# Designing a minibinder against a bacterial ubiquitin-like domain

The target is a bacterial protein containing a ubiquitin-like domain, and its sequence here may represent just one domain. The site spans several strands, a short helical stretch and nearby loops.

Target sequence: MTAVDARLPVRVMVTDVWDQVFLTVAPTTTIAELKRHALSEASKRRSVPVADYVVKFKGGQVLDESTTLAALGAVANSPFIVLPARRQPVR

Starting binder, a helical design of 78 residues: SYSRIFKFMARLFKNHPDLYGRMLNIVEDFMDASIKELIDFIREIIDGAKKKGKDDDASKIEKLLDFIEEVYEEELNQ

Predicted structure:
Amino acid sequence: MTAVDARLPVRVMVTDVWDQVFLTVAPTTTIAELKRHALSEASKRRSVPVADYVVKFKGGQVLDESTTLAALGAVANSPFIVLPARRQPVR
Amino acid sequence: SYSRIFKFMARLFKNHPDLYGRMLNIVEDFMDASIKELIDFIREIIDGAKKKGKDDDASKIEKLLDFIEEVYEEELNQ
């Protein structure tokens, strides 16, 4: 069993705020937690509307935000993107 | 072709280390995705930068997009 006590430095681009956030987090961190931390750091606010944002990893949206960085295969300096959820089509 | 894109980015953003880091994050995130998806996303990024008043950033990102589109068209023609 590999003990993963090393924290993962990750890079999160928060497109709405136009800022890249550098976080060092445990591999057991969930995507929901990562999103919250990144939005909070980028906006300088503790309360952020996390439900309005999605997370992309390796070009794809992470649909199950309870998954962890380890389960996704994230490594040191893995890039993530936090962006507004897509707007509904105008009909 | 990502090698060409990364070399282009290093030259384009030489004097803009913060913008370089932001765009590198995005392009590296899309390495396992299609170039078309990267192009579509960069267009959204350019629009967002303009809305934030980052016109100099947006202009440089447009040059990156032009280059990526050129690479994409070369791949489609093969």
């Amino acid at each position: 069993m590999t003990a993963v006590d090393a924290r993962l430095p990750v890079r999160v681009m928060v497109t709405d705020v136009w800022d890249q956030v550098f976080l060092t987090v445990a591999p057991t961190t969930t995507i929901a937690e990562l999103k919250r931390h990144a939005l909070s750091e980028a906006s300088k606010r503790r309360s952020v509307p996390v439900a309005d944002y999605v997370v992309k990893f390796k070009g794809g949206q992470v649909l199950d935000e309870s998954t962890t960085l380890a389960a996704l295969g994230a490594v040191a300096n893995s890039p993530f993107i936090v962006l507004p959820a897509r707007r509904q089509p105008v009909r | 072709s990502y090698s060409r894109i990364f070399k282009f980015m290093a030259r384009l953003f030489k004097n803009h280390p913060d913008l370089y880091g932001r765009m590198l994050n995005i392009v590296e995130d899309f390495m396992d995705a299609s170039i078309k998806e990267l192009i579509d996303f960069i267009r959204e990024i350019i629009d967002g930068a303009k809305k934030k008043g980052k016109d100099d950033d947006a202009s440089k990102i447009e040059k990156l997009l032009d280059f990526i589109e050129e690479v994409y068209e070369e791949e489609l023609n093969q």

All structures and binding changes here are computed, and none is confirmed by measurement. Each step makes one or more swaps in the parent, the best binder so far, and is compared with it.

## Helix 2 and the target's strands

Q: The starting binder has no reliable pose, so its Arg22, in helix 2, has no assignable contacts. With R22K, is the modelled complex more or less stable?

A: Far more stable, and this becomes the parent. Lys22 lies against the target's Met13 and Trp18 and hydrogen-bonds to the Trp18 backbone. Its slimmer tip may settle there more readily than arginine's.

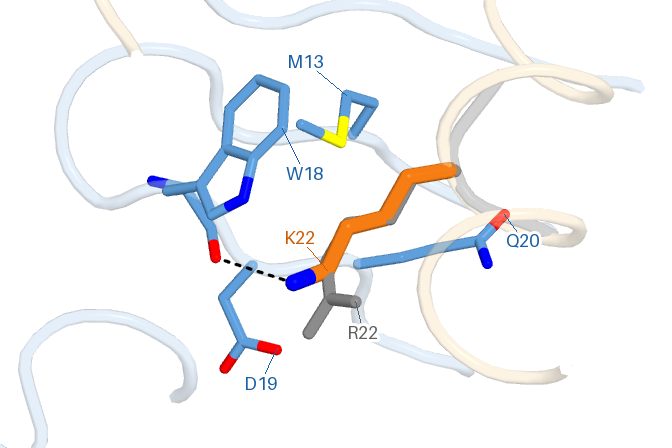
R22K beside the target's Met13, Trp18, Asp19 and Gln20, with the old side chain gray, the new one orange and target residues blue. Dashes in these pictures mark polar contacts in a single prediction; some don't hold up in repeat predictions, and the text doesn't count them.

Q: Asn25, in helix 2, rests on the target's Met13 and Pro79 and hydrogen-bonds to Gln20 and the Arg11 backbone. Is the N25S variant predicted to bind less well than the parent?

A: Yes, weaker binding is predicted. Ser25 hydrogen-bonds to Arg11 and Gln20 but loses the packing, probably because it is too short. The binder's Gly21 also loses its backbone bond to Gln20.

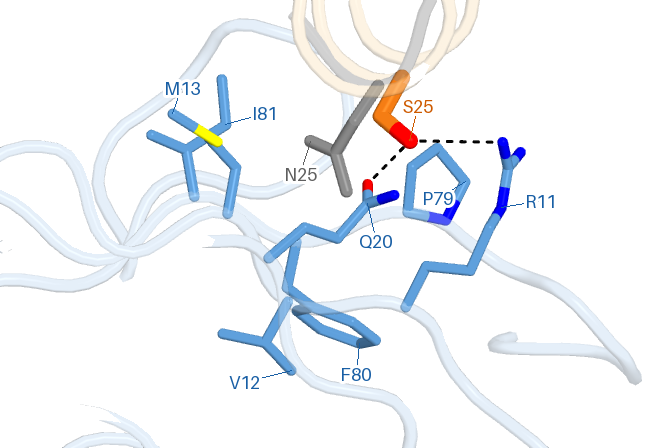
N25S with the target's Arg11, Met13, Gln20 and Pro79.

Q: Lys22 contacts the target's Met13 and Trp18, while Asp57, in helix 4, hydrogen-bonds to Trp18. Does K22I+D57E improve predicted binding?

A: No, it makes it far worse, leaving no dependable pose. Isoleucine cannot make lysine's side-chain hydrogen bond and glutamate may overreach, but the effects cannot be separated.

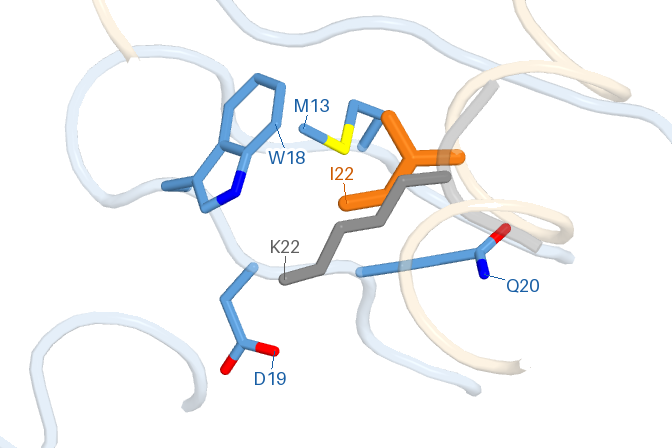
K22I, overlaid on the parent's pose, near the target's Met13 and Trp18.

Q: Asn25 sits against the target's Met13 and Pro79, and Phe41, in helix 3, against Ile81 and Leu83. Does N25I+F41M compromise predicted binding?

A: No, it is a large improvement and the new parent. Ile25 trades hydrogen bonds for packing on the target's Arg11, Val12, Met13 and Pro79, while Met41 keeps only Leu83. The binder's Asp18 and Lys22 now reach Gln20, and Asp29 reaches Pro79, though Gly21 and Lys52 lose hydrogen bonds. Better nonpolar burial is a plausible cause, but neither swap is tested alone.

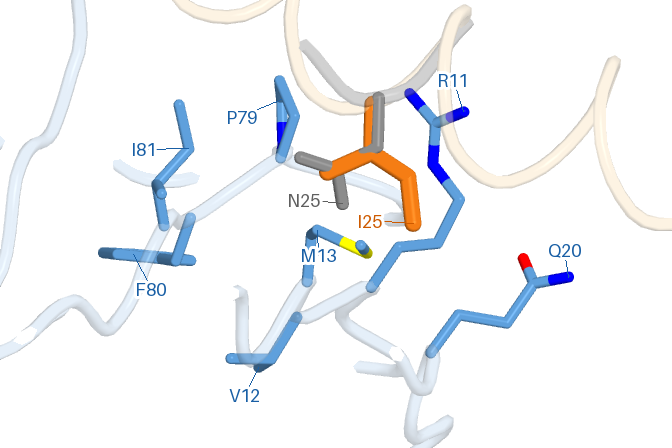
N25I among the target's Arg11, Val12, Met13 and Pro79.

Q: Lys22 now touches the target's Met13, Trp18, Asp19 and Gln20. Is K22F a predicted upgrade?

A: No, a steep downgrade, with no settled pose. A rigid ring probably cannot replace a flexible chain whose charged tip bonds to the Trp18 backbone.

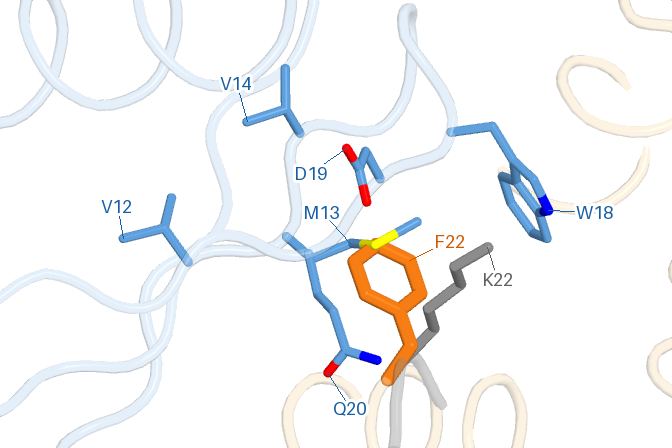
K22F, superimposed on the parent's pose, near the target's Met13, Trp18, Asp19 and Gln20.

Q: In helix 2, Asp18 bonds through its backbone to the target's Gln20, and Ile26 rests on Met13 and Ile81. Asp29 lies against Phe57, Pro79 and Ile81 and hydrogen-bonds to the Lys58 and Gly59 backbone. If the budget covers only predicted improvements, does D18Q+I26L+D29Y qualify?

A: It doesn't; predicted binding falls sharply and the pose becomes uncertain. Tyrosine may disrupt aspartate's close fit to that loop, though the other swaps could contribute.

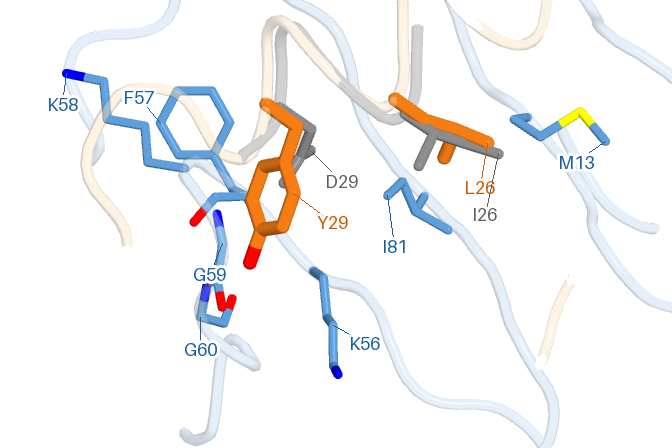
D29Y and I26L, laid onto the parent's pose, with the target's Met13, Lys58, Gly59 and Ile81.

## The target's Trp18 and the Gly59 loop

Q: Ile61, in helix 4, leans on the target's Trp18. With I61L, is the modelled complex more or less stable?

A: Less stable. Leu61 still meets Trp18, but the binder's Ala49 loses it, Asp18 loses its bond to Gln20, and Lys52 shifts from Val17 to Asp16. The different branching seems to unsettle neighbouring contacts.

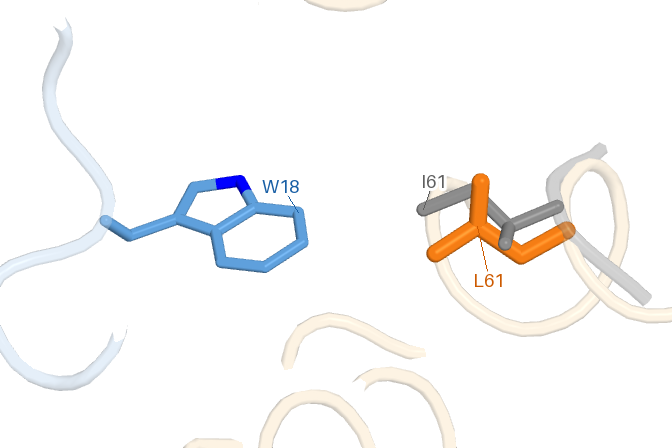
I61L beside the target's Trp18.

Q: Ala33, in a binder loop, grazes the target's Gly59. Is the A33T variant predicted to bind less well than the parent?

A: No, comparable binding is predicted, and the parent stays. Thr33 only brushes Lys58 and Gly59, suggesting a peripheral position.

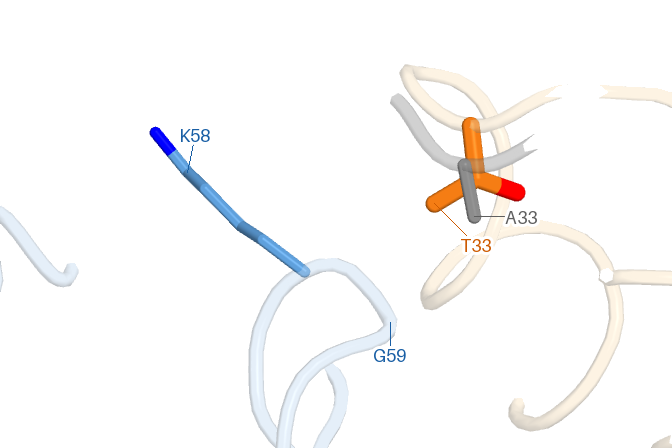
A33T near the target's Lys58 and Gly59.

Q: Ala49, in helix 3, sits against the target's Trp18. Does A49Y improve predicted binding?

A: No, it makes it far worse, and no reliable pose emerges. A space that suits a methyl group probably cannot hold a ring.

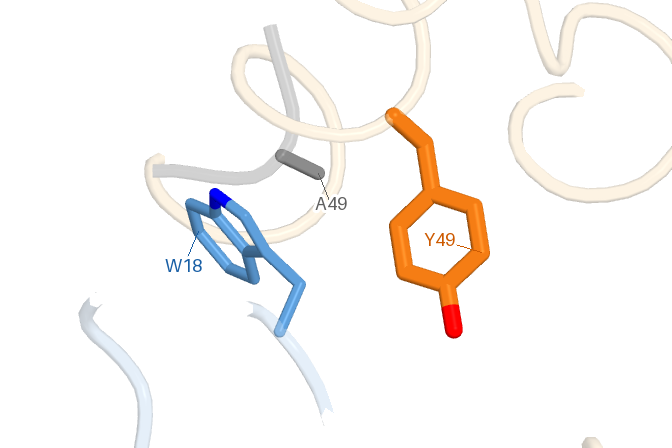
A49Y with the target's Trp18.

Q: In helix 2, Leu24 skims the target's Arg11, and Ile26 contacts Met13 and Ile81. Asp57 touches and hydrogen-bonds to Trp18. Does L24V+I26V+D57Y compromise predicted binding?

A: Yes, severely. Both valines keep their predecessors' partners, while Tyr57 touches Trp18 without the hydrogen bond. The binder's Asp18 loses Gln20, and Lys52 loses Val17. The missing bonds and thinner packing may share the blame.

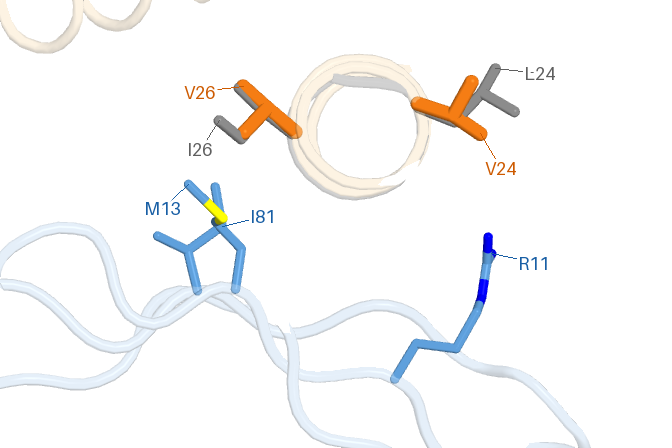
I26V and L24V with the target's Arg11, Met13 and Ile81.

Q: Lys22 bonds to the target's Trp18 backbone, Phe30 in helix 2 covers Lys56, Gly59 and Ile81, and Lys52 in helix 3 lies on Val17 and Trp18. Is K22R+F30Y+K52Y a predicted upgrade?

A: No, a downgrade. Arg22 keeps the backbone bond and forms a salt bridge with Asp19, and Tyr30 hydrogen-bonds to Lys56, but Tyr52 merely grazes Asp16. Lost packing around Trp18 may outweigh the polar gains. Arginine at 22 is evidently compatible with this pose, so step 1 may depend on context.

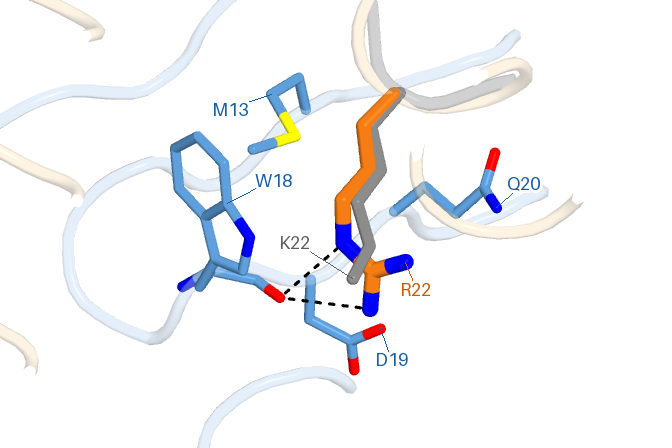
K22R with the target's Met13, Trp18, Asp19 and Gln20.

## Across helices 2 and 3

Q: Gly21, in helix 2, just reaches the target's Gln20, and Met41 rests on Leu83. On a budget reserved for predicted gains, does G21N+M41G qualify?

A: It doesn't; predicted binding drops a long way. Neither new residue holds a lasting contact. The binder's Asp18 and Lys22 lose Gln20, and Ile25 loses Val12. Glycine removes a nonpolar side chain and may loosen helix 3, while asparagine's share is unknown.

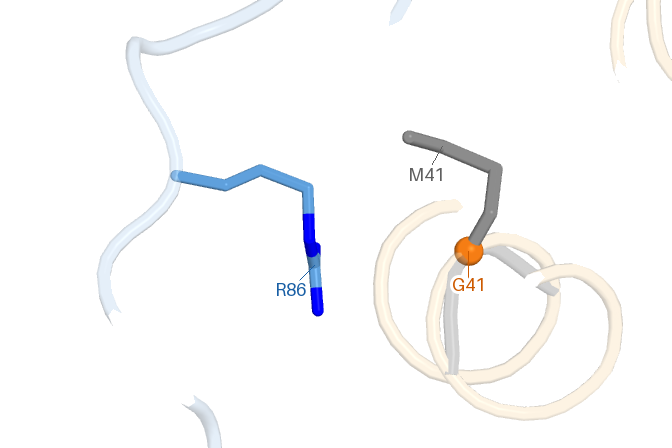
M41G, with the parent laid onto the new pose, near the target's Arg86.

Q: Phe30 covers the target's Lys56, Gly59 and Ile81, Lys52 touches Val17 and Trp18, and the binder's loop residue Lys54 touches Trp18. With F30Y+K52V+K54E, is the modelled complex more or less stable?

A: About equally stable, so the parent is retained. Tyr30 hydrogen-bonds to Lys56, and Val52 and Glu54 both meet Trp18, although the Val17 contact goes. Small gains and losses may cancel.

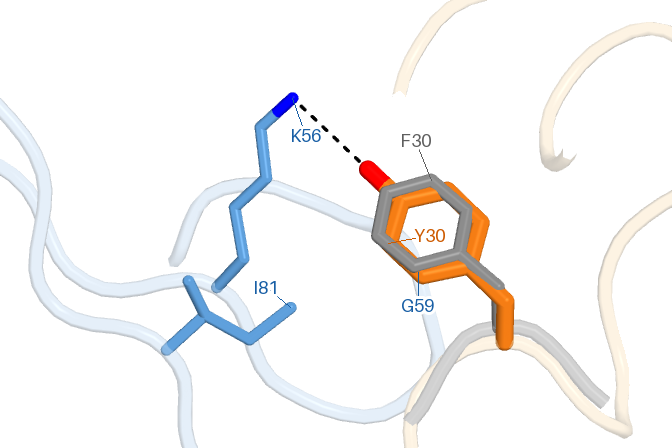
F30Y with the target's Lys56, Gly59 and Ile81.

Q: Ile25 and Ile26 flank the target's Met13, and Ile61 leans on Trp18. Is the I25Y+I26R+I61W variant predicted to bind less well than the parent?

A: Yes, much weaker binding is predicted, with no convincing pose. Large rings and a charge probably overcrowd these nonpolar contacts, though no single swap can be blamed.

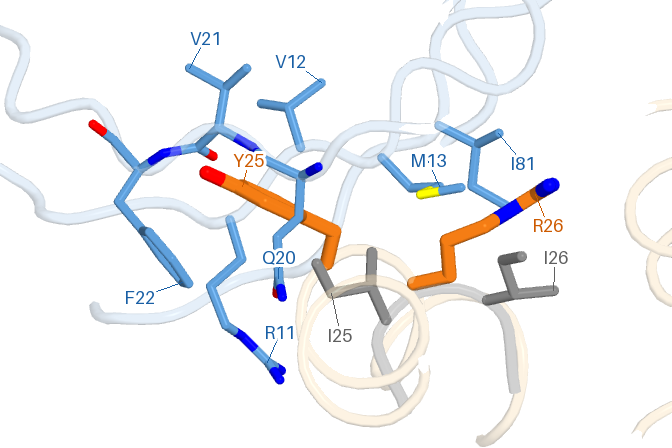
I25Y and I26R, overlaid on the parent's pose, near the target's Arg11, Met13, Gln20 and Ile81.

Q: Ile25 lies along the target's Arg11 to Met13, Asp29 bonds to the Lys58 and Gly59 backbone, and Met41 touches Leu83. Does I25Q+D29L+M41D improve predicted binding?

A: No, it makes it far worse, and the binder cannot be placed reliably. Polar groups replace nonpolar packing while leucine removes side-chain hydrogen bonding, and any of these mismatches could matter.

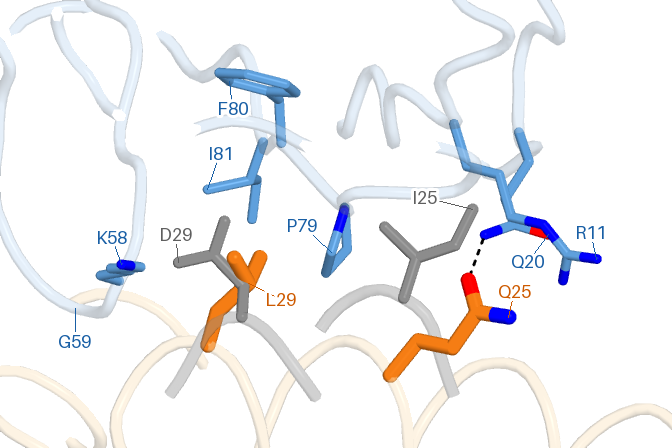
D29L and I25Q with the target's Arg11, Lys58, Gly59 and Pro79.

Q: Asp18 bonds through its backbone to the target's Gln20, Phe30 covers Lys56, Gly59 and Ile81, and Gly48, in helix 3, has no consistent partner. Does D18N+F30Y+G48D compromise predicted binding?

A: No, it is an improvement and is carried forward. Asn18 keeps the backbone bond, Tyr30 hydrogen-bonds to Lys56, and Asp48 settles against Thr15 and Trp18. The added contacts may help, but no swap is isolated, and Tyr30 also appears in a worse and a neutral variant.

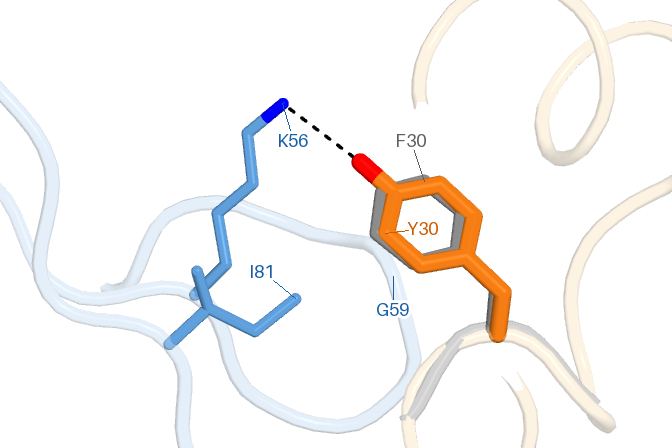
F30Y beside the target's Lys56, Gly59 and Ile81.

## The assembled interface

The best design combines R22K, N25I+F41M and D18N+F30Y+G48D. It has a confidently modelled interface and is predicted to bind far better than the start.

Final sequence: SYSRIFKFMARLFKNHPNLYGKMLIIVEDYMDASIKELIDMIREIIDDAKKKGKDDDASKIEKLLDFIEEVYEEELNQ

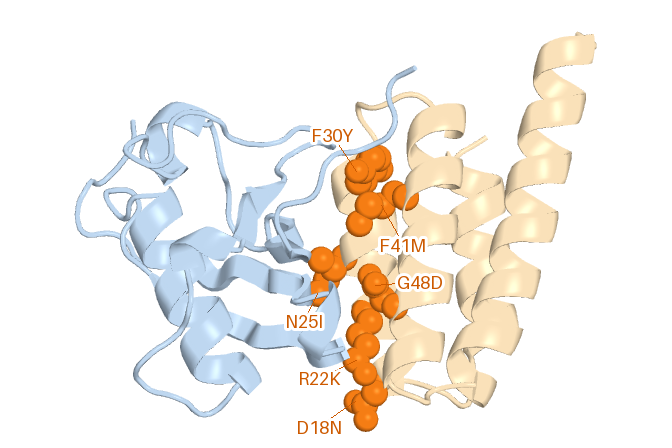
The final complex, with the target pale blue, the binder pale orange and side chains that differ from the start as orange spheres.

The predictions favor surrounding the target's Trp18 with closely fitted binder residues: a small Ala49, branched Ile45 and Ile61, hydrogen-bonding Asp57, and contacts from Asp48, Lys52 and Lys54. Position 22 suits a flexible lysine that reaches the Trp18 backbone.

Over the target's Met13, Pro79 and Ile81, they favor medium-sized nonpolar side chains, namely the binder's Ile25, Ile26 and Met41, the last now resting on Ile81. The binder's Asp29 bonds to the Lys58 and Gly59 backbone, and position 30 accepts an aromatic ring. Its Glu28 and Glu44 form salt bridges with the target's Arg11 and Arg86, though neither is tested.

The predictions argue against bulky rings at binder positions 22 and 49, serine at 25 and leucine at 61. Less certainly, since those swaps come in groups, they also disfavor replacing Asp29 or Asp57, or stripping the nonpolar side chain from position 41.